# Antibody Fv variants against a Rothia HEAT repeat domain-containing protein

Target sequence: MGEELKRVVAYKLLSADRDTVIDGLMEMVFAVGDVTWVSEQLCEQADSADTGVSSLAITCFGHLAQLHQQVGDTSRIFQLLRDKHRSPVPDIRGAAEDAMEDISVFMGIDLRKK

Starting Fv, with VH and VL each numbered sequentially: VH: EVQLVQSGAEVKKPGSSVKVSCKASGGIFSRYFYSWVRQAPGQGLEWMGGILPFFDIENYAQKFQGRVTITADESTSTAYMELSSLRSEDTAVYYCARDQNDGSLHPAGLGSWGQGTLVTVSS VL: NFMLTQPHSVSESPGKTVTISCTRSSGSIGSSPVYWYQQRPGSAPTTVIYRNDRRPSGVPDRFSGSIDSSSNSASLTISGLKTEDEADYYCQSFDRSLRSAVFGGGTKLTVL

Predicted structure:
């Protein structure tokens, strides 16, 4: 079950079609139970040149906090969110703010005090 | 362009139920969170609940828990709100609204609004 | 589990500036983005400010939004008031833990 879904999602995330990538992001966050694996995919997509893809990928760390009360490799992911919070791109900053606030509410960790 | 077109006005008796529809066009229907908001005559806006059709994720305001059911039909791009055990205090305009951004698991901020549906509850 | 409090009404003359406040009762105003809606009589609401201080396409730049953490409030400012600005204005945020939208009580703006 989980391995086949990971393969389907991984295929979607490689697509040149923006809508297919977005579907993959949403499917993996909700349906793939392996938070570590999902986090690794989100980290890659957070650097996408398509701001719609990258902002959703960043937002999805907040969704992981909400759904699973964990986000994966916290050292890597918290640093990523702090970096994105400093982005000059408003949609990227906003996505990072949302993810950090979700992590605060659902995991009890305040990333903004550094 | 996003458009949300709601079903027509309804007159209902106390104790009955009403089901209001909201047909969405523009964008991919299942990816957005759809909220239902009501406004009694002369009163403010009141959030009732909403749905993300992609995962069938539903949230309800505590006040309406047990009386409201929100559903979606992806094949017709239509969200529905059903309110049961109607009282005269339920007389209001009922709005559907779509969240501004796709991928939200909850209402963040409402971007597009339907035209509203007047529901009148009287004997 | 918080409330947003707005003044019931405000009024000002055409050409002047008005500010409508939205005060959060508990938790930080900065923990969730604030949206502002305009509702003209007989019409559905429309968004005039999103994510605290941003304007949707088509909204005049005389509409601006801000956050003040010291007063735990958001503000909608409308400069160069026009008679068509006469409407009800609502702030909205959301409670992340309840996953619920929270509206302010609304403010009736009269342009005299």
């Amino acid at each position: 079950m989980g391995e086949e879904l990971k393969r389907v999602v991984a295929y979607k995330l490689l697509s040149a079609d923006r809508d297919t990538v977005i579907d993959g992001l949403m499917e993996m966050v909700f349906a793939v139970g392996d938070v570590t694996w999902v986090s690794e995919q989100l980290c890659e997509q957070a650097d996408s040149a398509d701001t719609g893809v990258s902002s959703l990928a960043i937002t999805c760390f907040g969704h992981l906090a909400q759904l699973h009360q964990q986000v994966g490799d916290t050292s890597r992911i918290f640093q990523l969110l702090r970096d994105k919070h400093r982005s000059p791109v408003p949609d990227i900053r906003g996505a990072a703010e949302d993810a950090m606030e979700d992590i605060s509410v659902f995991m009890g960790i305040d990333l903004r005090k550094k | 362009e996003v458009q949300l077109v709601q079903s027509g006005a309804e007159v209902k008796k106390p104790g009955s139920s009403v089901k209001v529809s909201c047909k969405a066009s523009g964008g991919i229907f299942s990816r957005y969170f759809y909220s239902w908001v009501r406004q009694a005559p002369g009163q403010g806006l009141e959030w009732m609940g909403g749905i993300l059709p992609f995962f069938d994720i539903e949230n309800y305001a505590q006040k309406f828990q047990g009386r409201v059911t929100i559903t979606a039909d992806e094949s017709t791009s239509t969200a529905y709100m059903e309110l049961s055990s109607l009282r005269s205090e339920d007389t209001a305009v009922y709005y559907c609204a779509r969240d501004q951004n796709d991928g939200s698991l909850h209402p963040a901020g409402l971007g597009s609004w339907g035209q509203g549906t007047l529901v009148t509850v009287s004997s | 589990n918080f409330m947003l409090t707005q003044p019931h009404s405000v009024s000002e003359s055409p050409g002047k500036t008005v500010t409508i406040s939205c005060t959060r009762s508990s938790g930080s105003i900065g923990s969730s983005p604030v949206y502002w809606y305009q509702q003209r009589p007989g019409s559905a609401p429309t968004t005039v400010i999103y994510r605290n201080d941003r304007r949707p396409s088509g909204v005049p730049d005389r509409f601006s939004g801000s956050i003040d953490s010291s007063s735990n409030s958001a503000s909608l400012t409308i400069s160069g008031l026009k008679t068509e600005d006469e409407a009800d204005y609502y702030c909205q945020s959301f409670d992340r833990s309840l996953r619920s939208a929270v509206f302010g009580g609304g403010t009736k703006l009269t342009v005299l």

Nothing here is measured in the laboratory; all structures and outcomes are computed predictions.

## VL p.Arg96Asn

Q: Would VL p.Arg96Asn hurt how this binder sticks to the target?

A: Yes, it is predicted to hurt badly. In the starting design, the first parent, VL Arg96 of CDR-L3 forms salt bridges with target Asp98 and Asp102 and lies against Glu101 and Val105. The mutant cannot be placed reliably on the target. Short, neutral asparagine probably lacks the reach and charge that suit this acidic patch.

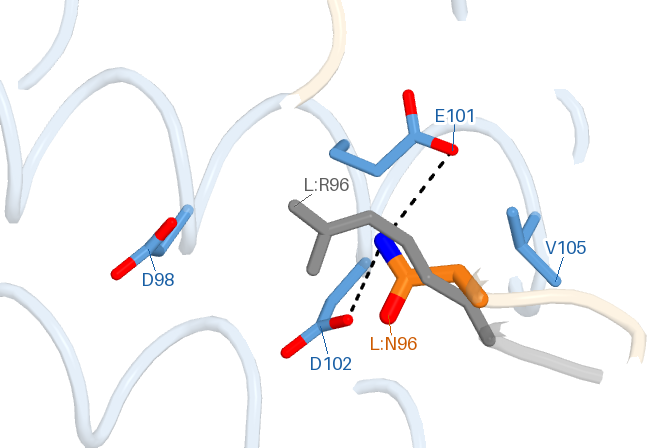
VL p.Arg96Asn with target Asp98, Glu101, Asp102 and Val105; close-ups show the old side chain in gray, the new in orange and target residues in blue. Throughout, dashed lines are the polar contacts of just the one model drawn; the text goes by what most predictions agree on, which may be fewer bonds.

## VH p.Ser104Asn/VL p.Ser31Glu

Q: Verdict on VH p.Ser104Asn/VL p.Ser31Glu?

A: Neutral, by prediction, so the parent stays. VH Ser104 in CDR-H3 only grazes target His63, and asparagine adds a faint touch on Thr59. VL Ser31 in CDR-L1 brushes target Glu101, while glutamate also brushes Val105. Neither replacement makes or breaks a firm contact.

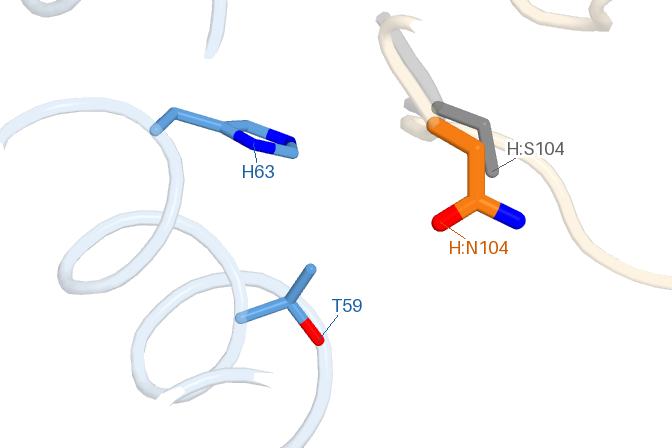
VH p.Ser104Asn with target Thr59 and His63.

## VH p.Leu105Glu/VL p.Arg54Val

Q: Is it true that VH p.Leu105Glu/VL p.Arg54Val would leave binding unaffected?

A: No, predicted binding drops sharply, and the pose becomes uncertain. VH Leu105 in CDR-H3 rests on target His63 and Leu67. VL Arg54 in CDR-L2, though near target Arg93, pairs with Asp91 and hydrogen-bonds to the Pro90 backbone. Putting a charge against leucine or removing the arginine's polar contacts could each explain the loss.

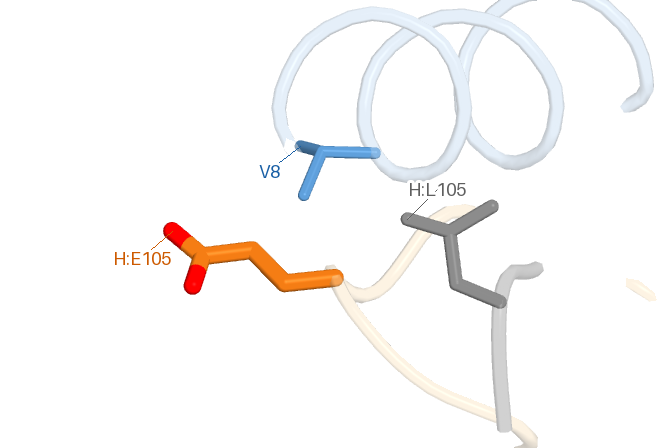
VH p.Leu105Glu with target Val8, the parent overlaid on the mutant's pose.

## VH p.Arg31Ala/VH p.Leu52Ala

Q: Can VH p.Arg31Ala/VH p.Leu52Ala be regarded as beneficial for engaging the target?

A: No, it is modelled as highly detrimental. VH Arg31 in CDR-H1 forms salt bridges with target Asp19 and Asp23, hydrogen-bonds to the Asp19 backbone and lies along Ile22 and Met26. VH Leu52 in CDR-H2 also meets target Met26. With both cut back to methyl groups, no dependable pose emerges, presumably because charge pairing and nonpolar cover disappear together.

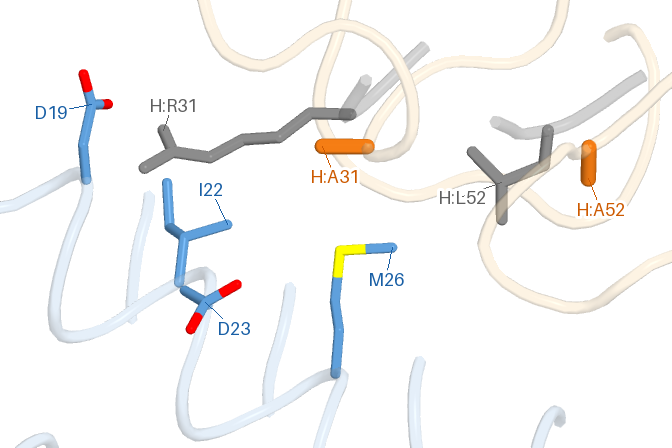
VH p.Arg31Ala/VH p.Leu52Ala with target Asp19, Ile22, Asp23 and Met26.

## VH p.Gly103Lys

Q: Does VH p.Gly103Lys rate as positive, negative or null for affinity?

A: Negative, the prediction says. The backbone of VH Gly103 in CDR-H3 hydrogen-bonds to target His63. Lysine instead presses against target Ile22, Met26 and Leu56. Meanwhile VH Arg31 and VH Leu52 lose target Met26, and VH Ile28 loses target Asp19, suggesting that the long side chain crowds out its neighbours.

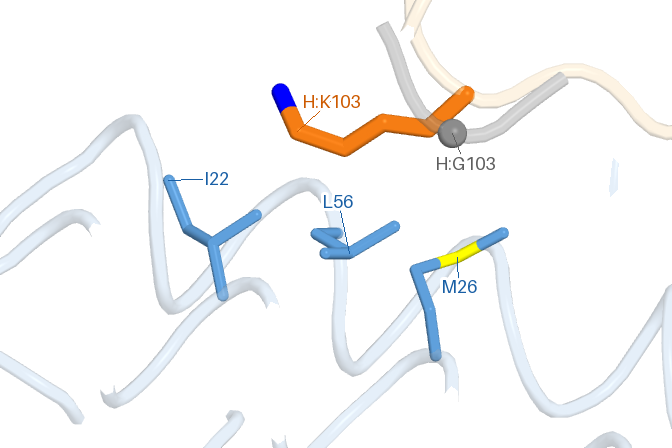
VH p.Gly103Lys with target Ile22, Met26 and Leu56.

## VH p.Arg31Asn/VH p.Phe55Ile

Q: What's the verdict on VH p.Arg31Asn/VH p.Phe55Ile?

A: Unfavourable, with much weaker predicted binding and no trustworthy pose. Asparagine cannot reproduce the salt bridges from VH Arg31 to target Asp19 and Asp23. Isoleucine lacks the broad ring that VH Phe55 in CDR-H2 sets against target Met26, Glu27 and Phe30. Either loss may contribute.

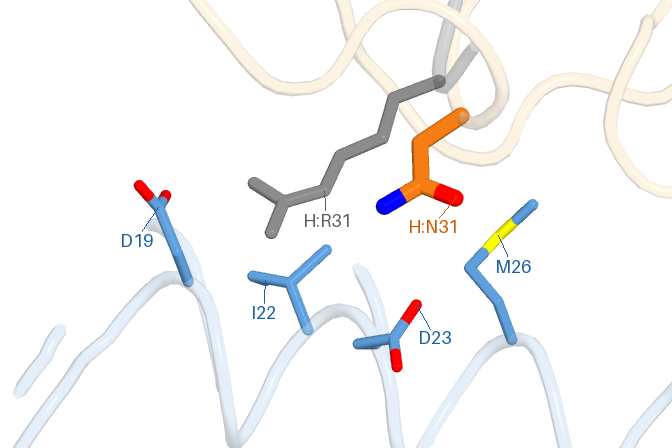
VH p.Arg31Asn with target Asp19, Ile22, Asp23 and Met26.

## VH p.His106Tyr/VH p.Leu110Phe

Q: Would VH p.His106Tyr/VH p.Leu110Phe hurt the binder's hold on the target?

A: No, it is actually predicted to help, and this mutant becomes the parent. In CDR-H3, VH His106 only skims target Gln66, whereas the longer tyrosine settles against Asp102. VH position 110 makes no lasting target contact with either side chain.

Elsewhere, VL Arg99 gains a hydrogen bond to target Gln66, and VH Leu52 and VH Phe55 reach target Phe30 and Ala31, respectively. VH Phe54 loses target Asp23, and VL Arg51 its salt bridge to target Glu97. Tyrosine offers the more direct explanation, but phenylalanine might help by supporting the loop.

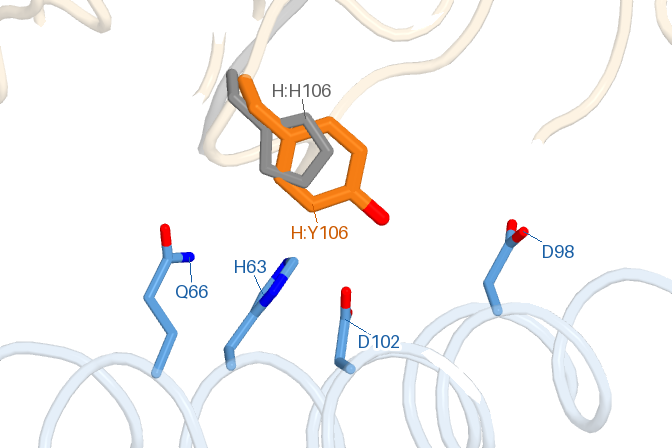
VH p.His106Tyr with target His63, Gln66, Asp98 and Asp102.

## VH p.Arg31Lys/VL p.Arg51Leu

Q: Verdict on VH p.Arg31Lys/VL p.Arg51Leu?

A: Strongly detrimental in the prediction, which finds no convincing pose. Lysine keeps the charge of VH Arg31 but lacks its branched hydrogen-bonding head for target Asp19 and Asp23. VL Arg51 in CDR-L2 hydrogen-bonds to the target's Gly94 backbone and pairs with Asp98, which a leucine side chain cannot do. The two effects cannot be separated here.

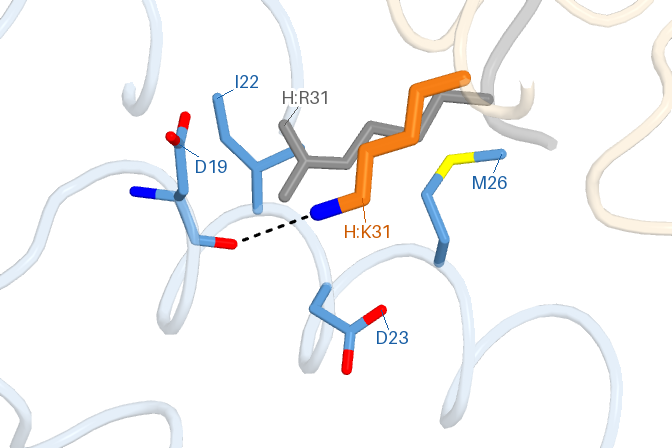
VH p.Arg31Lys with target Asp19, Ile22, Asp23 and Met26.

## VH p.Arg31Asn/VH p.Ile57Thr

Q: Is it true that VH p.Arg31Asn/VH p.Ile57Thr would leave binding unaffected?

A: No, binding is expected to drop. The salt bridges and packing of VH Arg31 give way to a hydrogen bond with target Asp23. VH Ile57 in CDR-H2 sits against target Phe30, which the smaller, more polar threonine scarcely reaches. VL Arg99 also loses its bond to target Gln66. Asparagine thus permits a pose in this setting, but seems a thin substitute for arginine.

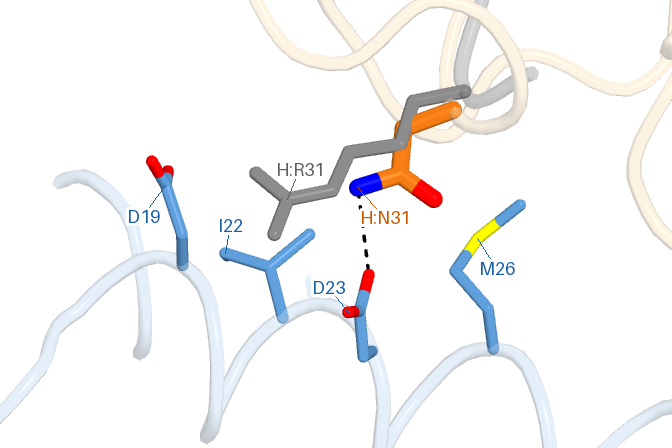
VH p.Arg31Asn with target Asp19, Ile22, Asp23 and Met26.

## VL p.Pro33Glu

Q: Can VL p.Pro33Glu be regarded as beneficial for engaging the target?

A: No, the computed effect is detrimental. VL Pro33 in CDR-L1 lightly touches target Asp98, and glutamate brings a negative charge close to that acid. Repulsion is a plausible cause, as is losing proline's rigidity. Farther away, VH Leu52 loses target Met26 and Phe30, while VH Phe55 trades target Ala31 for Met26.

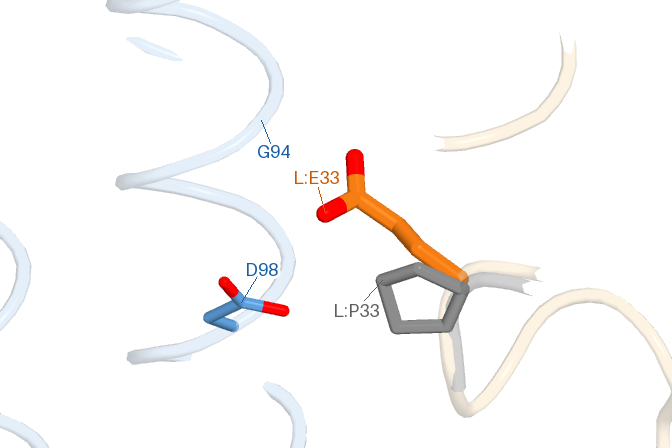
VL p.Pro33Glu with target Gly94 and Asp98.

## VH p.Asp102Glu

Q: Does VH p.Asp102Glu rate as positive, negative or null for affinity?

A: Positive, with a large predicted gain, and the mutant becomes the parent. This CDR-H3 residue only brushes target Ile22 and Leu56 both before and after, so the contacts do not explain the result. The extra methylene might fit this nonpolar spot better or let the charge sit farther from it.

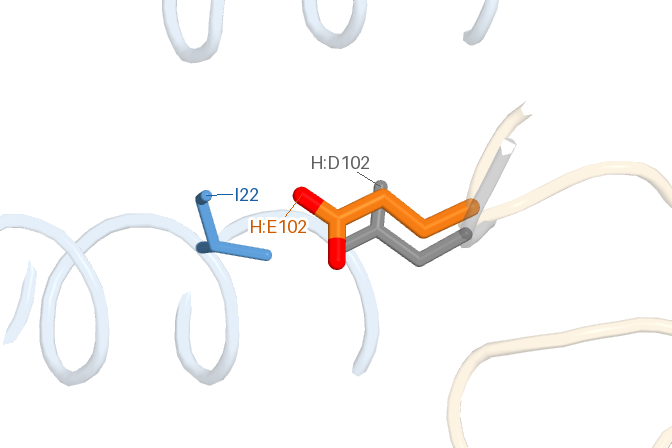
VH p.Asp102Glu with target Ile22.

## VH p.Ser30Lys/VH p.Ser104Arg

Q: What's the verdict on VH p.Ser30Lys/VH p.Ser104Arg?

A: Favourable: modelled binding improves, and both replacements join the parent. VH Ser104 merely grazes target His63, but arginine forms a salt bridge with Asp98. VH Ser30 in CDR-H1 has no stable target contact, and lysine just reaches Asp23. VH Tyr106 and VL Arg99 both gain target Phe106, while VH Leu105 loses target Phe30. The salt bridge, unavailable to the earlier asparagine, is a likely contributor, though neither replacement is tested alone.

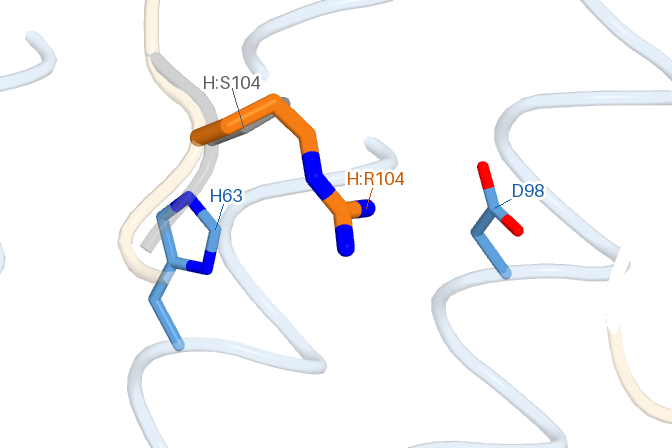
VH p.Ser104Arg with target His63 and Asp98.

## VH p.Arg31Pro/VH p.Tyr106Arg

Q: Would VH p.Arg31Pro/VH p.Tyr106Arg hurt how the binder sticks?

A: Yes, the predicted harm is severe, leaving no reliable pose. Proline cannot pair with target Asp19 and Asp23 as VH Arg31 does, and may distort CDR-H1. In the parent, VH Tyr106 lies against target Gln66 and Phe106 and hydrogen-bonds to Asp102. Arginine there might suit the acid, but it gives up the aromatic ring.

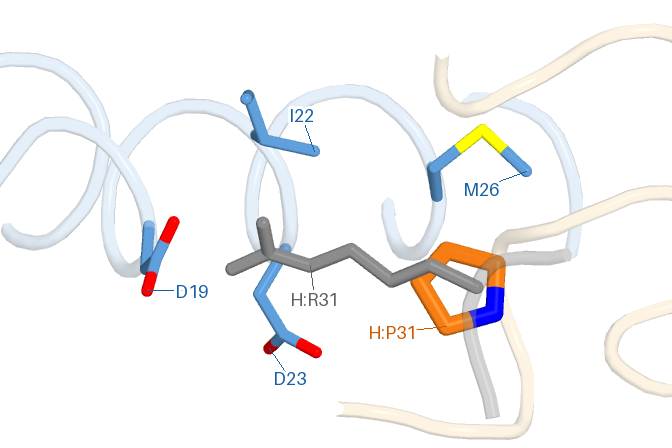
VH p.Arg31Pro with target Asp19, Ile22, Asp23 and Met26.

## VH p.Ile28Thr/VH p.Glu102Ile

Q: Verdict on VH p.Ile28Thr/VH p.Glu102Ile?

A: Neutral as computed, so the parent is kept. In CDR-H1, threonine loses the contact of VH Ile28 with target Asp19. VH Glu102 by now rests on target Ile22, and isoleucine does likewise, hinting that packing matters more than charge there. Other shifts may offset one another: VH Lys30 pairs with target Asp23, VH Leu105 regains target Phe30 and VL Arg54 bonds to the target's Pro90 backbone, while VH Tyr106 loses target Phe106.

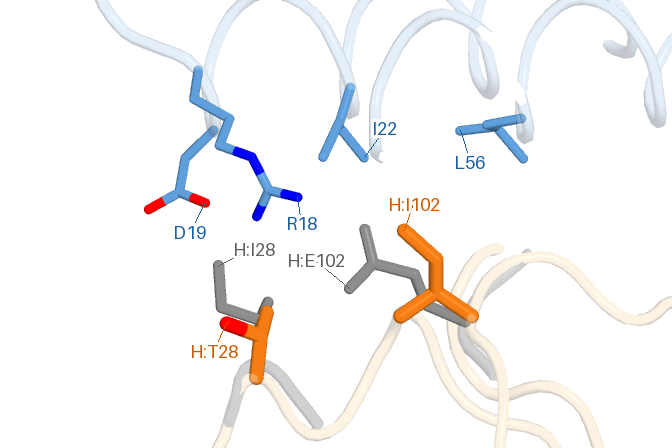
VH p.Ile28Thr/VH p.Glu102Ile with target Arg18, Asp19, Ile22 and Leu56.

## VH p.Phe54Tyr/VL p.Arg54Lys

Q: Is it true that VH p.Phe54Tyr/VL p.Arg54Lys would leave binding unaffected?

A: Yes, predicted binding is essentially unaffected, and the parent stays. VH Phe54 in CDR-H2 covers target Asp23, Met26 and Glu27; tyrosine keeps Met26 and hydrogen-bonds to Asp23. VL Lys54 gives up the salt bridge to target Asp91 and only skims Pro90. VL Arg96 gains a bond to the target's Asp98 backbone, while VH Arg31 loses target Met26. Gains and losses appear to balance.

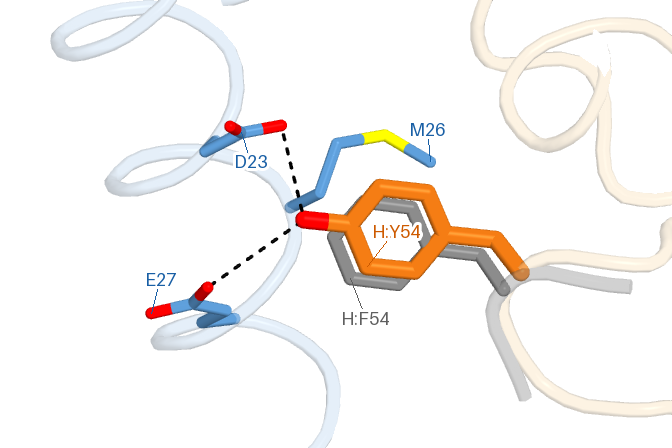
VH p.Phe54Tyr with target Asp23, Met26 and Glu27.

## VH p.Gly103Pro

Q: Can VH p.Gly103Pro be regarded as beneficial for engaging the target?

A: No, it is predicted to be detrimental. Proline meets target Met26 and Leu56 but forfeits glycine's backbone bond to His63. VH Arg31, VH Glu102 and VH Tyr106 lose target Met26, Ile22 and Phe106, respectively, although VH Lys30 gains a salt bridge to target Asp23. As with lysine, a side chain here seems to disturb more than it adds.

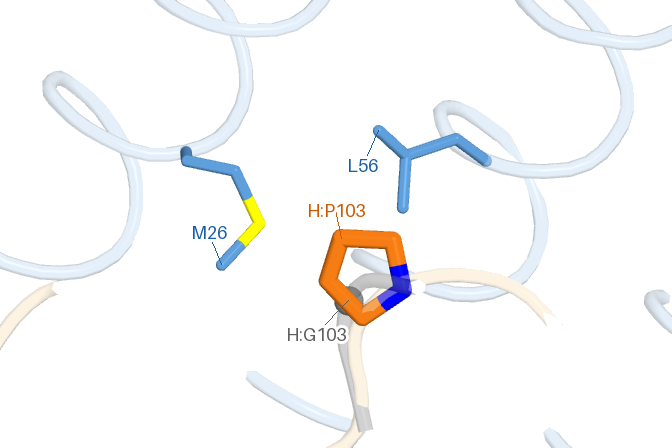
VH p.Gly103Pro with target Met26 and Leu56.

## What this target wants from a binder

The best design carries VH p.Ser30Lys/p.Asp102Glu/p.Ser104Arg/p.His106Tyr/p.Leu110Phe with VL unchanged. It is predicted to bind far better than the start, through a confidently modelled interface.

Its sequence: VH: EVQLVQSGAEVKKPGSSVKVSCKASGGIFKRYFYSWVRQAPGQGLEWMGGILPFFDIENYAQKFQGRVTITADESTSTAYMELSSLRSEDTAVYYCARDQNEGRLYPAGFGSWGQGTLVTVSS VL: NFMLTQPHSVSESPGKTVTISCTRSSGSIGSSPVYWYQQRPGSAPTTVIYRNDRRPSGVPDRFSGSIDSSSNSASLTISGLKTEDEADYYCQSFDRSLRSAVFGGGTKLTVL

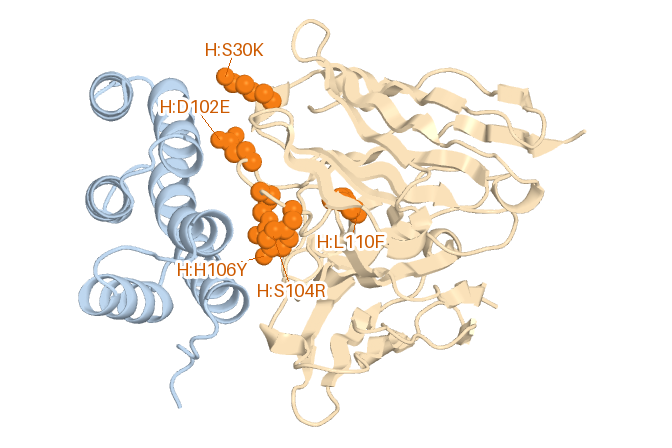
The whole final complex, with the target in pale blue, the binder in pale orange and side chains that differ from the start as orange spheres.

The predictions favour arginines facing the target's acidic patches: VH Arg31 at target Asp19 and Asp23, and VL Arg96, VL Arg51 and VH Arg104 around target Asp98. Of these, only VL Arg96 is tested alone, though every mutant lacking VH Arg31 fares worse.

Between those patches, they favour nonpolar and aromatic side chains. VH Leu52, Phe54, Phe55 and Ile57 cover the target around Met26 and Phe30, and VH Leu105 lies on target His63 and Leu67. VH Tyr106 combines ring packing with a hydrogen bond to target Asp102. At VH position 102, beside target Ile22, glutamate is much preferred to aspartate, and isoleucine appears tolerated.

The predictions argue against replacing VH Gly103, whose backbone bonds to target His63, and against putting an acid at VL position 33, beside target Asp98. Paired replacements also suggest avoiding smaller or charged side chains at the nonpolar contacts.